Side-chain swaps in a minibinder against a NUDIX domain-containing protein

The target, a NUDIX domain-containing protein from Alphaproteobacteria: MPITRIPGLVSDFAKGYATPKIDVRGALIEGGKVLLVREKSDGRWTLPGGFADIGRSASENVVTEIHEEAGLQVSATHLYSVRHKAKSPYDPDARDFYKLFFLCERSGEMTMKAGIETSEVGFFAPVDLPDLSRGRVLESDIRSAFAFQNGAQRFATFD

The starting 73-residue binder: SEARRKAERKRTIAILKKKFAEIASSGDLSPEAKKEQLKELIQFMQFYAQIVDLTDAEAKALWKLIEEAKKQI

Predicted complex (target, then binder):
């Protein structure tokens, strides 16, 4: 549908098409607890992650996001879930996303440190999760990370 | 600058809201023409949301406008 058919709008955007953005999330589980970061923007907690930058693989993006948001060095070990955000019970968003969830393992001797956009970092038990940023993560996303790590879920899930 | 980009996004969203109101309240458009223009507006808003670096608040506001437009189709 040509965008130029809407009176009063001038747009060079009509020359291209858009695809879903990629959001990547990493689950680092240690001692039965998952690493979460508190977003400054809403004061709520999420798996570290964000929009994937062009030029990096999905796993490279998640490793970078964990380092930037939580100060930790990890490797991504498994993809455990792919979700279409708009068709899942996340908070509504005009932007369209595929969300990719990776299980991660610590790969260095770093101490947790909040990043520029995060106010706190911590490890939480799945039975005692803090208030989640539901535009970024659901309880089921975290539960699936534990299920994958303990072998109850053997394959990545998708929708 | 970031302030200039934010001001431009604010102006664009205001134009989109005004355009929705004009289409929805038009006395000159047939029902079929209204639906077609609303579909085009929705497609532009979805495309705009995908290619412009929106804040979370802007993305939510635009989502609400898209949903309002969808109810008129």

The site had two main parts. Along the target's N-terminal stretch, Ile6, Leu9, Phe13 and Ala18 offered a largely nonpolar surface, met mostly by the binder's second helix. The target's loop from Pro92 to Arg95, with Asp96 and Arg136, met the end of that helix, the following loop and the third helix. All structures and outcomes here were computed, with nothing measured at the bench.

Each variant was compared with the parent, meaning the best design up to that point. Swapped residues always belong to the binder.

1. The first swap was glutamine 50 to asparagine. Gln50 had packed against the target's Ala18 and Asp96 and hydrogen-bonded to the backbone of Thr19 and Asp96, while its own backbone bonded to Lys21. The modelled interface deteriorated. Of those hydrogen bonds, Asn50 kept only the one to Asp96. One carbon shorter, it probably could not bridge both parts of the site.

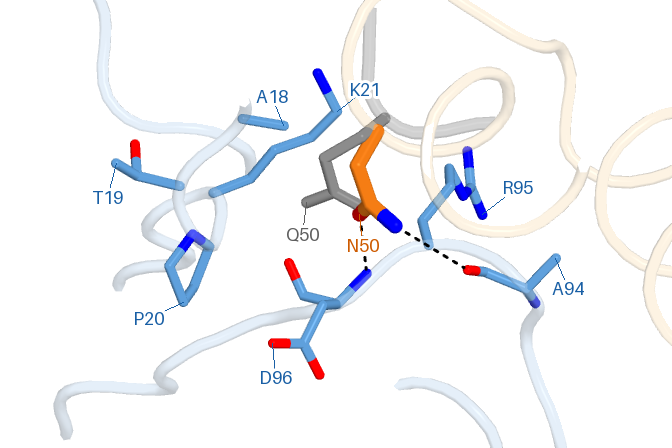
Glutamine 50 to asparagine near the target's Thr19, Lys21 and Asp96, with the old side chain gray, the new one orange and target residues blue. Here and below, any dashes link polar atoms that lie close in one sampled model; the text goes by what most predictions agree on, which may be fewer bonds.

2. Lys19, which rested against the target's Ile6, was changed to arginine. Predicted binding stayed about the same, and the parent was kept. Arg19 found no steady partner, suggesting that the lysine's contact had contributed little.

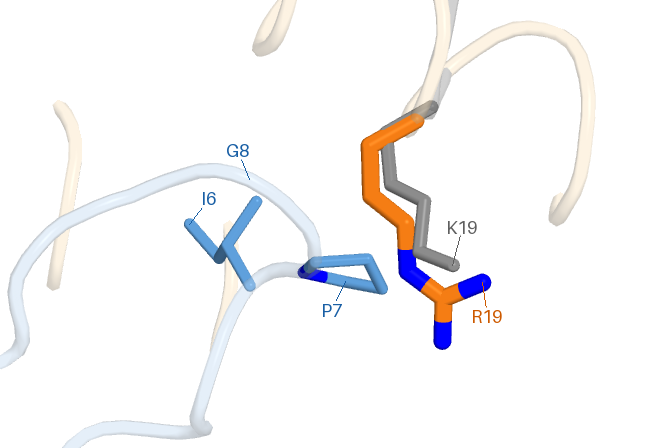
Lysine 19 to arginine beside the target's Ile6, Pro7 and Gly8.

3. This variant combined leucine 16 to methionine, phenylalanine 47 to tryptophan, isoleucine 51 to methionine and aspartate 56 to valine. Leu16 had no lasting contact, Phe47 lay across the target's Phe13 and Gly16 to Ala18, Ile51 touched Phe13, and Asp56 formed salt bridges with Arg95 and Arg136. It was expected to be a far weaker binder and could not be placed reliably on the target. Losing the salt bridges is a plausible cause, though no swap was isolated.

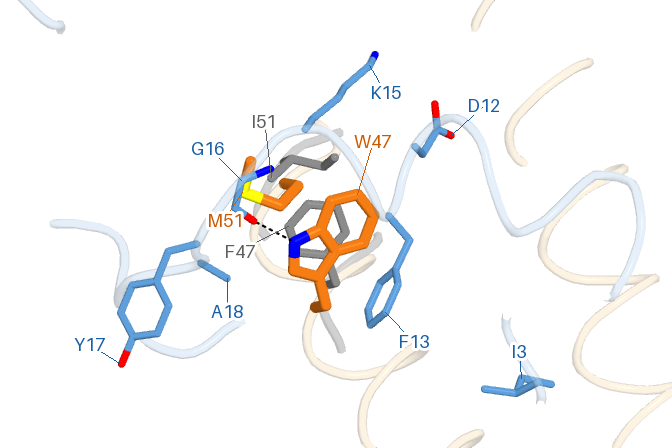
Phenylalanine 47 to tryptophan and isoleucine 51 to methionine near the target's Phe13 and Tyr17.

4. Next came lysine 39 to arginine, glutamine 43 to glutamate, phenylalanine 44 to isoleucine and alanine 59 to glycine. The first two had no steady partners. Phe44 covered the target's Ile6, Leu9 and Phe13, while Ala59 packed on Arg95 and shared a backbone hydrogen bond with Ala94. The variant was predicted to bind worse. Ile44 reached only Ile6, Gly59 kept the bond but lost the packing, and the binder's Asp56 sat near the target's like-charged Asp93. These changes may have added up, and glycine also tends to loosen helices.

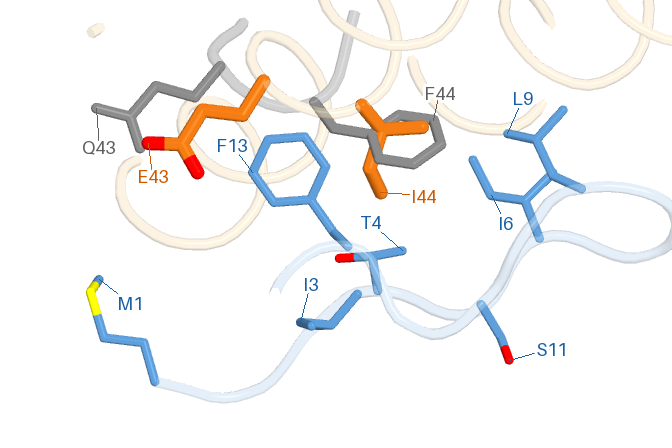
Phenylalanine 44 to isoleucine and glutamine 43 to glutamate near the target's Ile6, Leu9 and Phe13.

5. Lysine 19 to phenylalanine, phenylalanine 47 to leucine, leucine 54 to methionine and alanine 59 to phenylalanine went in together. The old residues touched, respectively, the target's Ile6, the patch around Phe13, Arg95, and both Ala94 and Arg95. The modelled interface deteriorated badly, leaving no trustworthy arrangement. A ring at 59, where the two backbones met, may have been too bulky, but any of the four could have contributed.

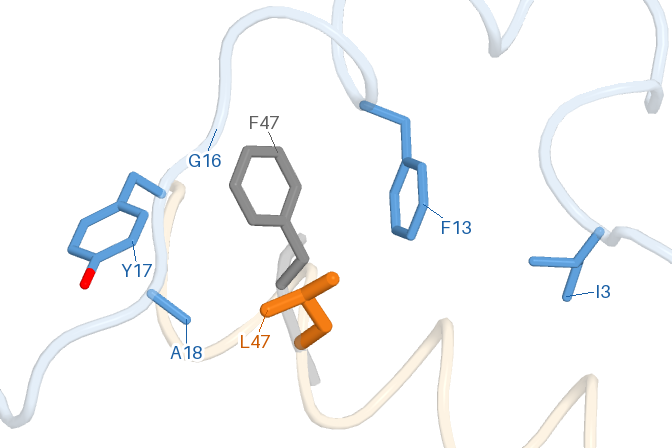
Phenylalanine 47 to leucine beside the target's Phe13, Tyr17 and Ala18.

6. Glutamine 43 to histidine altered a residue with no steady hold on the target. Predicted binding was essentially unchanged, so the parent stayed. His43 gained no partner either, as might be expected at the rim of the site.

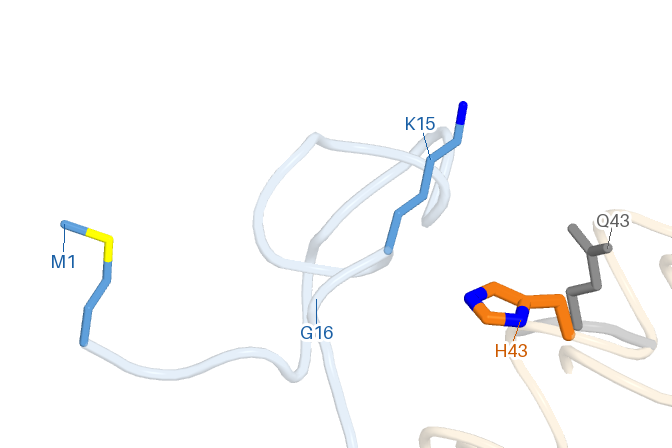
Glutamine 43 to histidine near the target's Met1, Lys15 and Gly16.

7. Glutamine 50 to arginine replaced the amide that bonded to the backbone of the target's Thr19 and Asp96. The variant was predicted to bind much worse, and its position on the target became uncertain. Arginine is longer, charged and unable to accept hydrogen bonds through its side chain, so it probably suited this spot poorly.

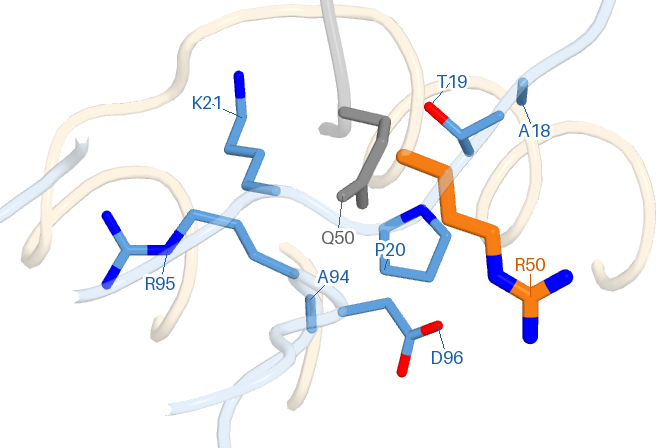
Glutamine 50 to arginine among the target's Thr19, Lys21, Arg95 and Asp96.

8. Isoleucine 15 to leucine was paired with phenylalanine 47 to aspartate. Ile15 had no regular contact, whereas Phe47 spanned the target's Phe13, Gly16, Tyr17 and Ala18. The result was expected to be a weaker binder. Leu15 picked up the target's Ile6, but Asp47 only grazed Phe13. A short acid likely covered this patch less well than a ring, although the swaps were not separated.

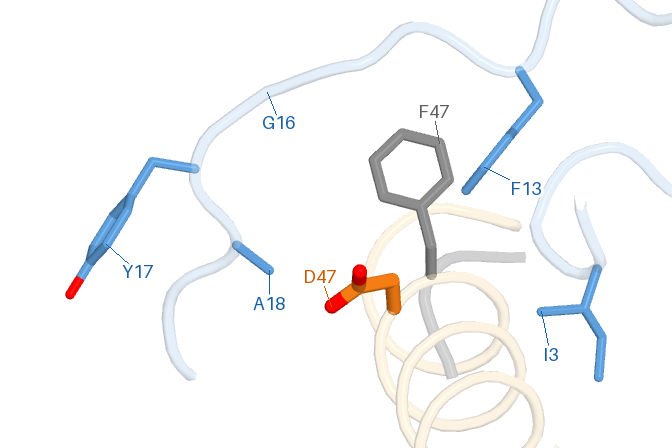
Phenylalanine 47 to aspartate facing the target's Phe13 and Gly16 to Ala18.

9. The swaps here were glutamate 36 to proline, glutamate 40 to leucine, alanine 49 to asparagine and leucine 54 to lysine. Neither glutamate had a steady partner; Ala49 sat against the target's Ala94 and Arg95, and Leu54 against Arg95. Predicted binding fell sharply, with no dependable complex. Proline in a helix, crowding at 49 and a positive charge beside the target's Arg95 were all possible causes.

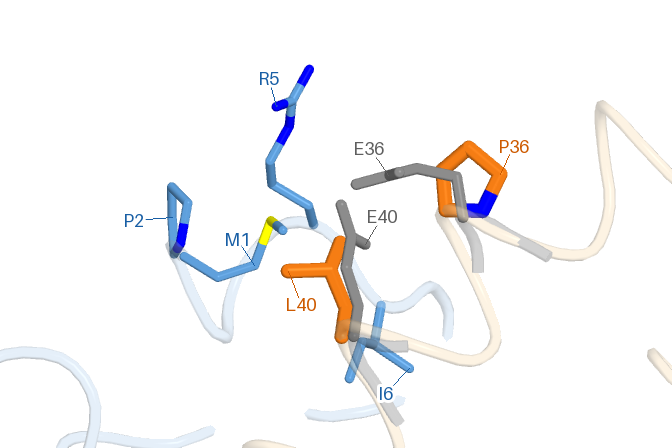
Glutamate 40 to leucine and glutamate 36 to proline, overlaid on the parent's pose near the target's Met1, Arg5 and Ile6.

10. Leucine 54 to isoleucine changed a loop residue that packed on the target's Arg95 and hydrogen-bonded to it through its own backbone. The modelled interface improved, and this variant became the parent. Ile54 kept both interactions. Elsewhere, the binder's Ile15 gained the target's Leu9, while Ala49 lost Arg95 and Leu62 loosened from Ala94. These contacts do not clearly explain the gain.

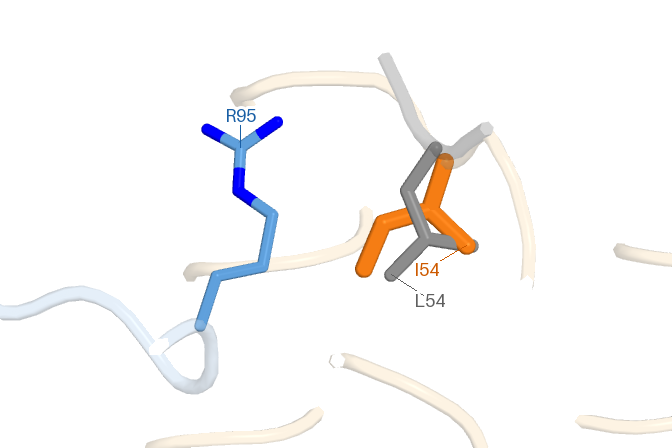
Leucine 54 to isoleucine against the target's Arg95.

11. Ile51, in contact with the target's Phe13, was swapped for lysine. Predicted binding held level, and the swap was not kept. Lys51 touched both Phe13 and Ala18, so its long carbon chain apparently stood in for the isoleucine.

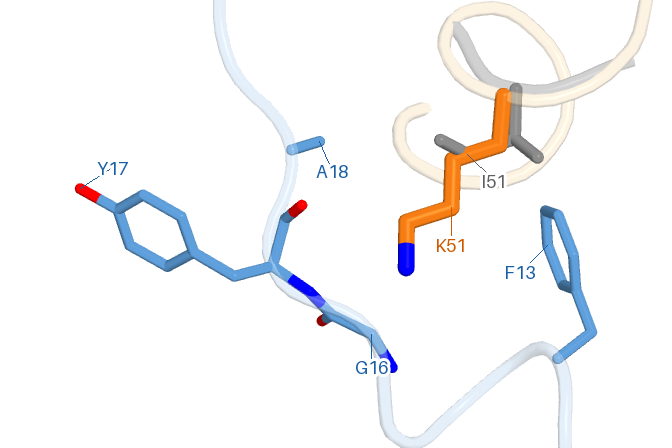
Isoleucine 51 to lysine near the target's Phe13 and Ala18.

12. Leucine 62 to lysine replaced a residue that now only brushed the target's Ala94. The variant was expected to be a much weaker binder and had no reliable placement. So faint a contact hardly explains that; perhaps Leu62 supported the binder's own helix packing.

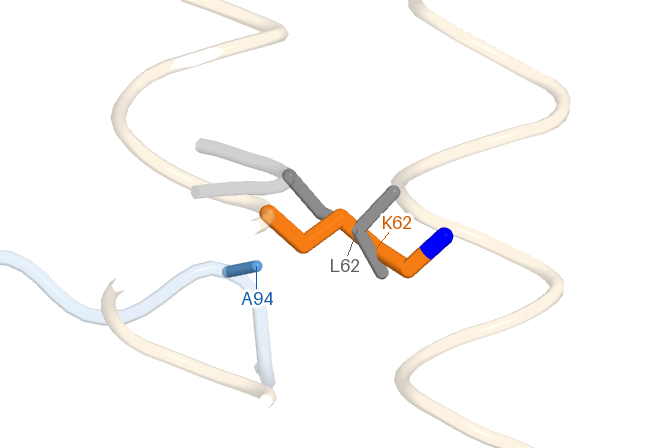
Leucine 62 to lysine beside the target's Ala94.

13. Glutamine 50 to arginine returned, alongside alanine 59 to valine. Gln50 had linked the target's Thr19 and Asp96, and Ala59 had nestled against Ala94 and Arg95. The modelled interface deteriorated severely, with no convincing fit. Arg50 alone had done as much in variant 7, so little could be learned about the valine.

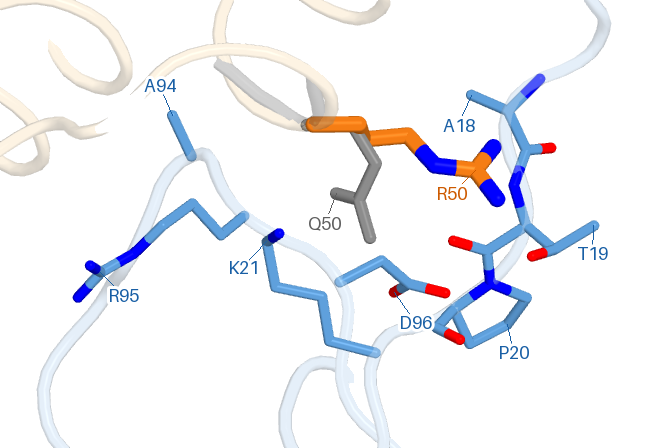
Glutamine 50 to arginine, overlaid on the parent's pose near the target's Thr19, Lys21 and Asp96.

14. Alanine 49 to tyrosine put a large ring where a methyl group had met the target's Ala94. Predicted binding was far worse, and no well-defined complex emerged. There was probably too little room against that loop.

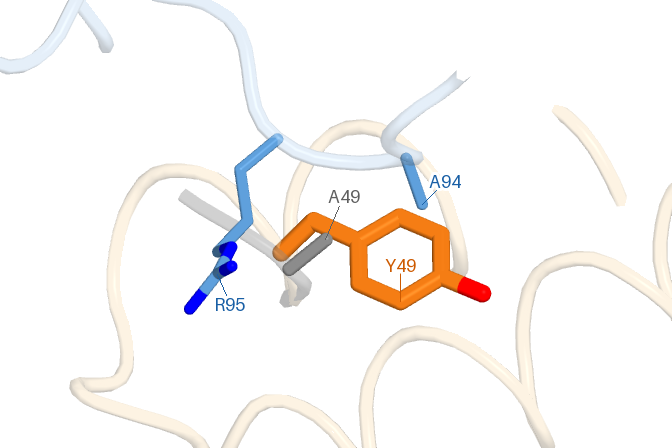
Alanine 49 to tyrosine next to the target's Ala94 and Arg95.

15. Leucine 16 to phenylalanine came with lysine 60 to leucine. Leu16 by now touched the target's Leu9, while Lys60 had no steady partner. The pair was predicted to bind better and was carried forward. Phe16 reached both Ile6 and Leu9 on the target, and Leu60 lightly touched Pro92. Wider nonpolar coverage may have helped, though neither swap can be credited alone.

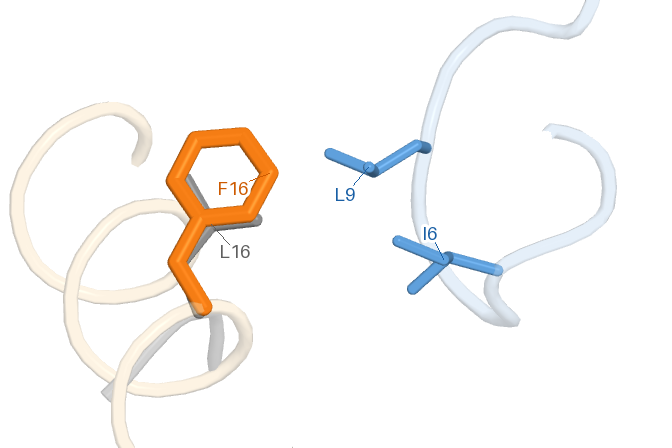
Leucine 16 to phenylalanine by the target's Ile6 and Leu9.

16. Lysine 19 to arginine and isoleucine 51 to lysine were now combined, replacing contacts with the target's Ile3 and Phe13, respectively. The modelled interface was neither better nor worse, and the parent stood. Lys51 hydrogen-bonded to the backbone of the target's Lys15 and Tyr17 and packed on Ala18, while Arg19 lost contact. The new bonds may merely have repaid the cost of taking the amine out of water.

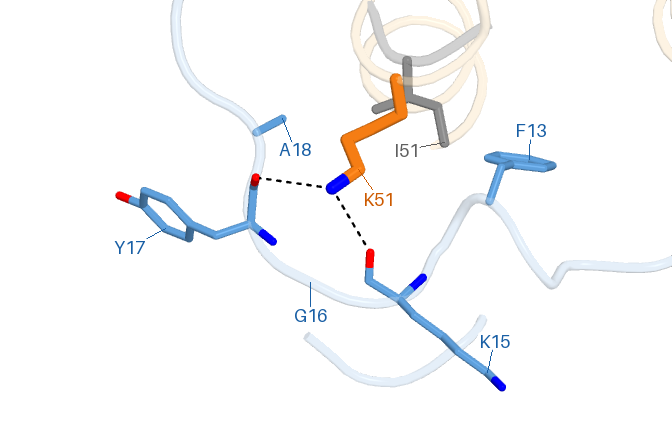
Isoleucine 51 to lysine near the target's Lys15, Tyr17 and Ala18.

17. Phenylalanine 44 to isoleucine was tried alone, removing a ring that lay on the target's Ile6 and Leu9. Predicted binding hardly moved, and the parent was retained. Ile44 made no steady contact, and the binder's Phe16, Glu40 and Ile51 each lost one. The ring was apparently dispensable here, though the contacts do not show why.

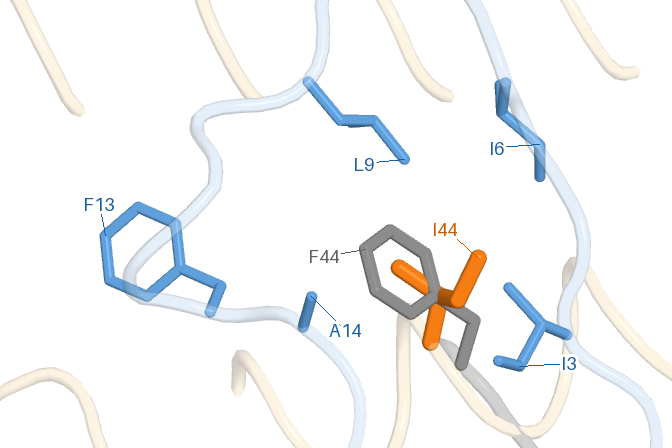
Phenylalanine 44 to isoleucine near the target's Ile6, Leu9 and Phe13.

18. Glutamate 40 to aspartate and alanine 49 to glutamine changed residues touching the target's Ile3 and Ala94, respectively. A far weaker binder was expected, with no credible docking position. Every enlargement at 49 had coincided with such a loss, which pointed to crowding without clearing Asp40.

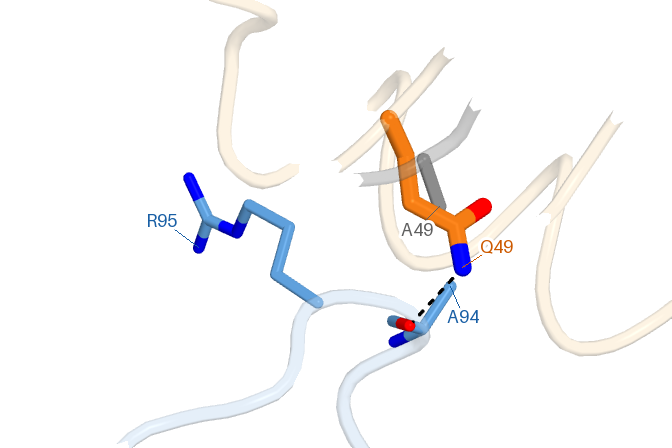
Alanine 49 to glutamine against the target's Ala94 and Arg95.

19. This variant joined glutamine 43 to histidine, phenylalanine 44 to isoleucine, phenylalanine 47 to histidine and isoleucine 51 to lysine. Gln43 had no steady partner, Phe44 touched the target's Ile6 and Leu9, Phe47 covered Phe13 and Gly16 to Ala18, and Ile51 met Phe13. The modelled interface improved, making this the new parent. His47 hydrogen-bonded to the backbone of the target's Ala14, and Lys51 to that of Phe13 and Lys15, with both packing on Ala18. Ile44 settled against Leu9, Ser11 and Phe13, while His43 made only glancing contacts. Pairing exposed backbone groups while keeping nonpolar cover probably helped. Three of the swaps had been neutral singly, but His47 was never tried alone, so the credit belongs to the set.

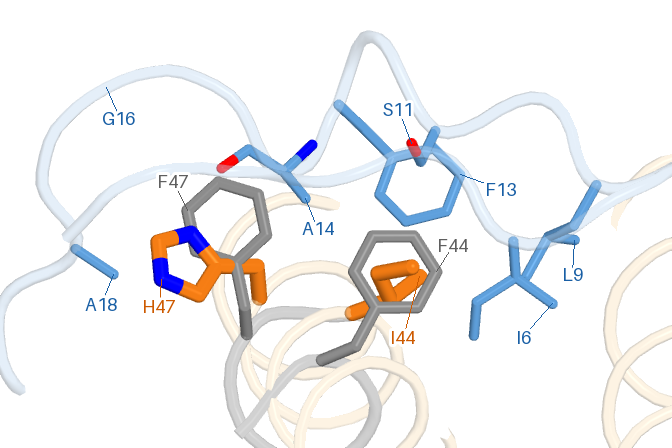
Phenylalanine 47 to histidine and phenylalanine 44 to isoleucine near the target's Leu9, Phe13, Ala14 and Ala18.

Variant 19 was the best design overall. It carried Phe16, His43, Ile44, His47, Lys51, Ile54 and Leu60, had a confidently modelled interface, and was predicted to bind far better than the start.

Its sequence: SEARRKAERKRTIAIFKKKFAEIASSGDLSPEAKKEQLKELIHIMQHYAQKVDITDAEALALWKLIEEAKKQI

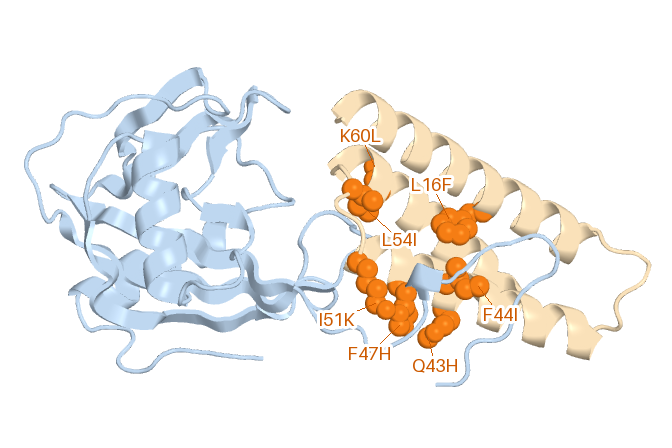
The final complex, with the target pale blue, the binder pale orange and the side chains that differ from the start as orange spheres.

For this target, the predictions favor glutamine at binder position 50, bridging the backbone of the target's Thr19 and Asp96; both asparagine and arginine did worse. Around the target's Ala94 and Arg95, they favor alanines at 49 and 59, isoleucine at 54 and leucine retained at 62. Asp56, paired with the target's Arg95 and Arg136, and Trp63, against Pro92 to Ala94, completed this side, though neither was tested alone.

On the N-terminal side, the predictions favor nonpolar residues such as the binder's Phe16, Leu41, Ile44 and Tyr48 over the target's Ile6, Leu9 and Phe13, combined with side chains at 47 and 51 that both pack and hydrogen-bond to the target's backbone. Positions 19 and 43 tolerated the single swaps tried. The things to avoid are bulk at 49, a change of reach at 50, lysine at 62 and, on less direct evidence, a short acid at 47.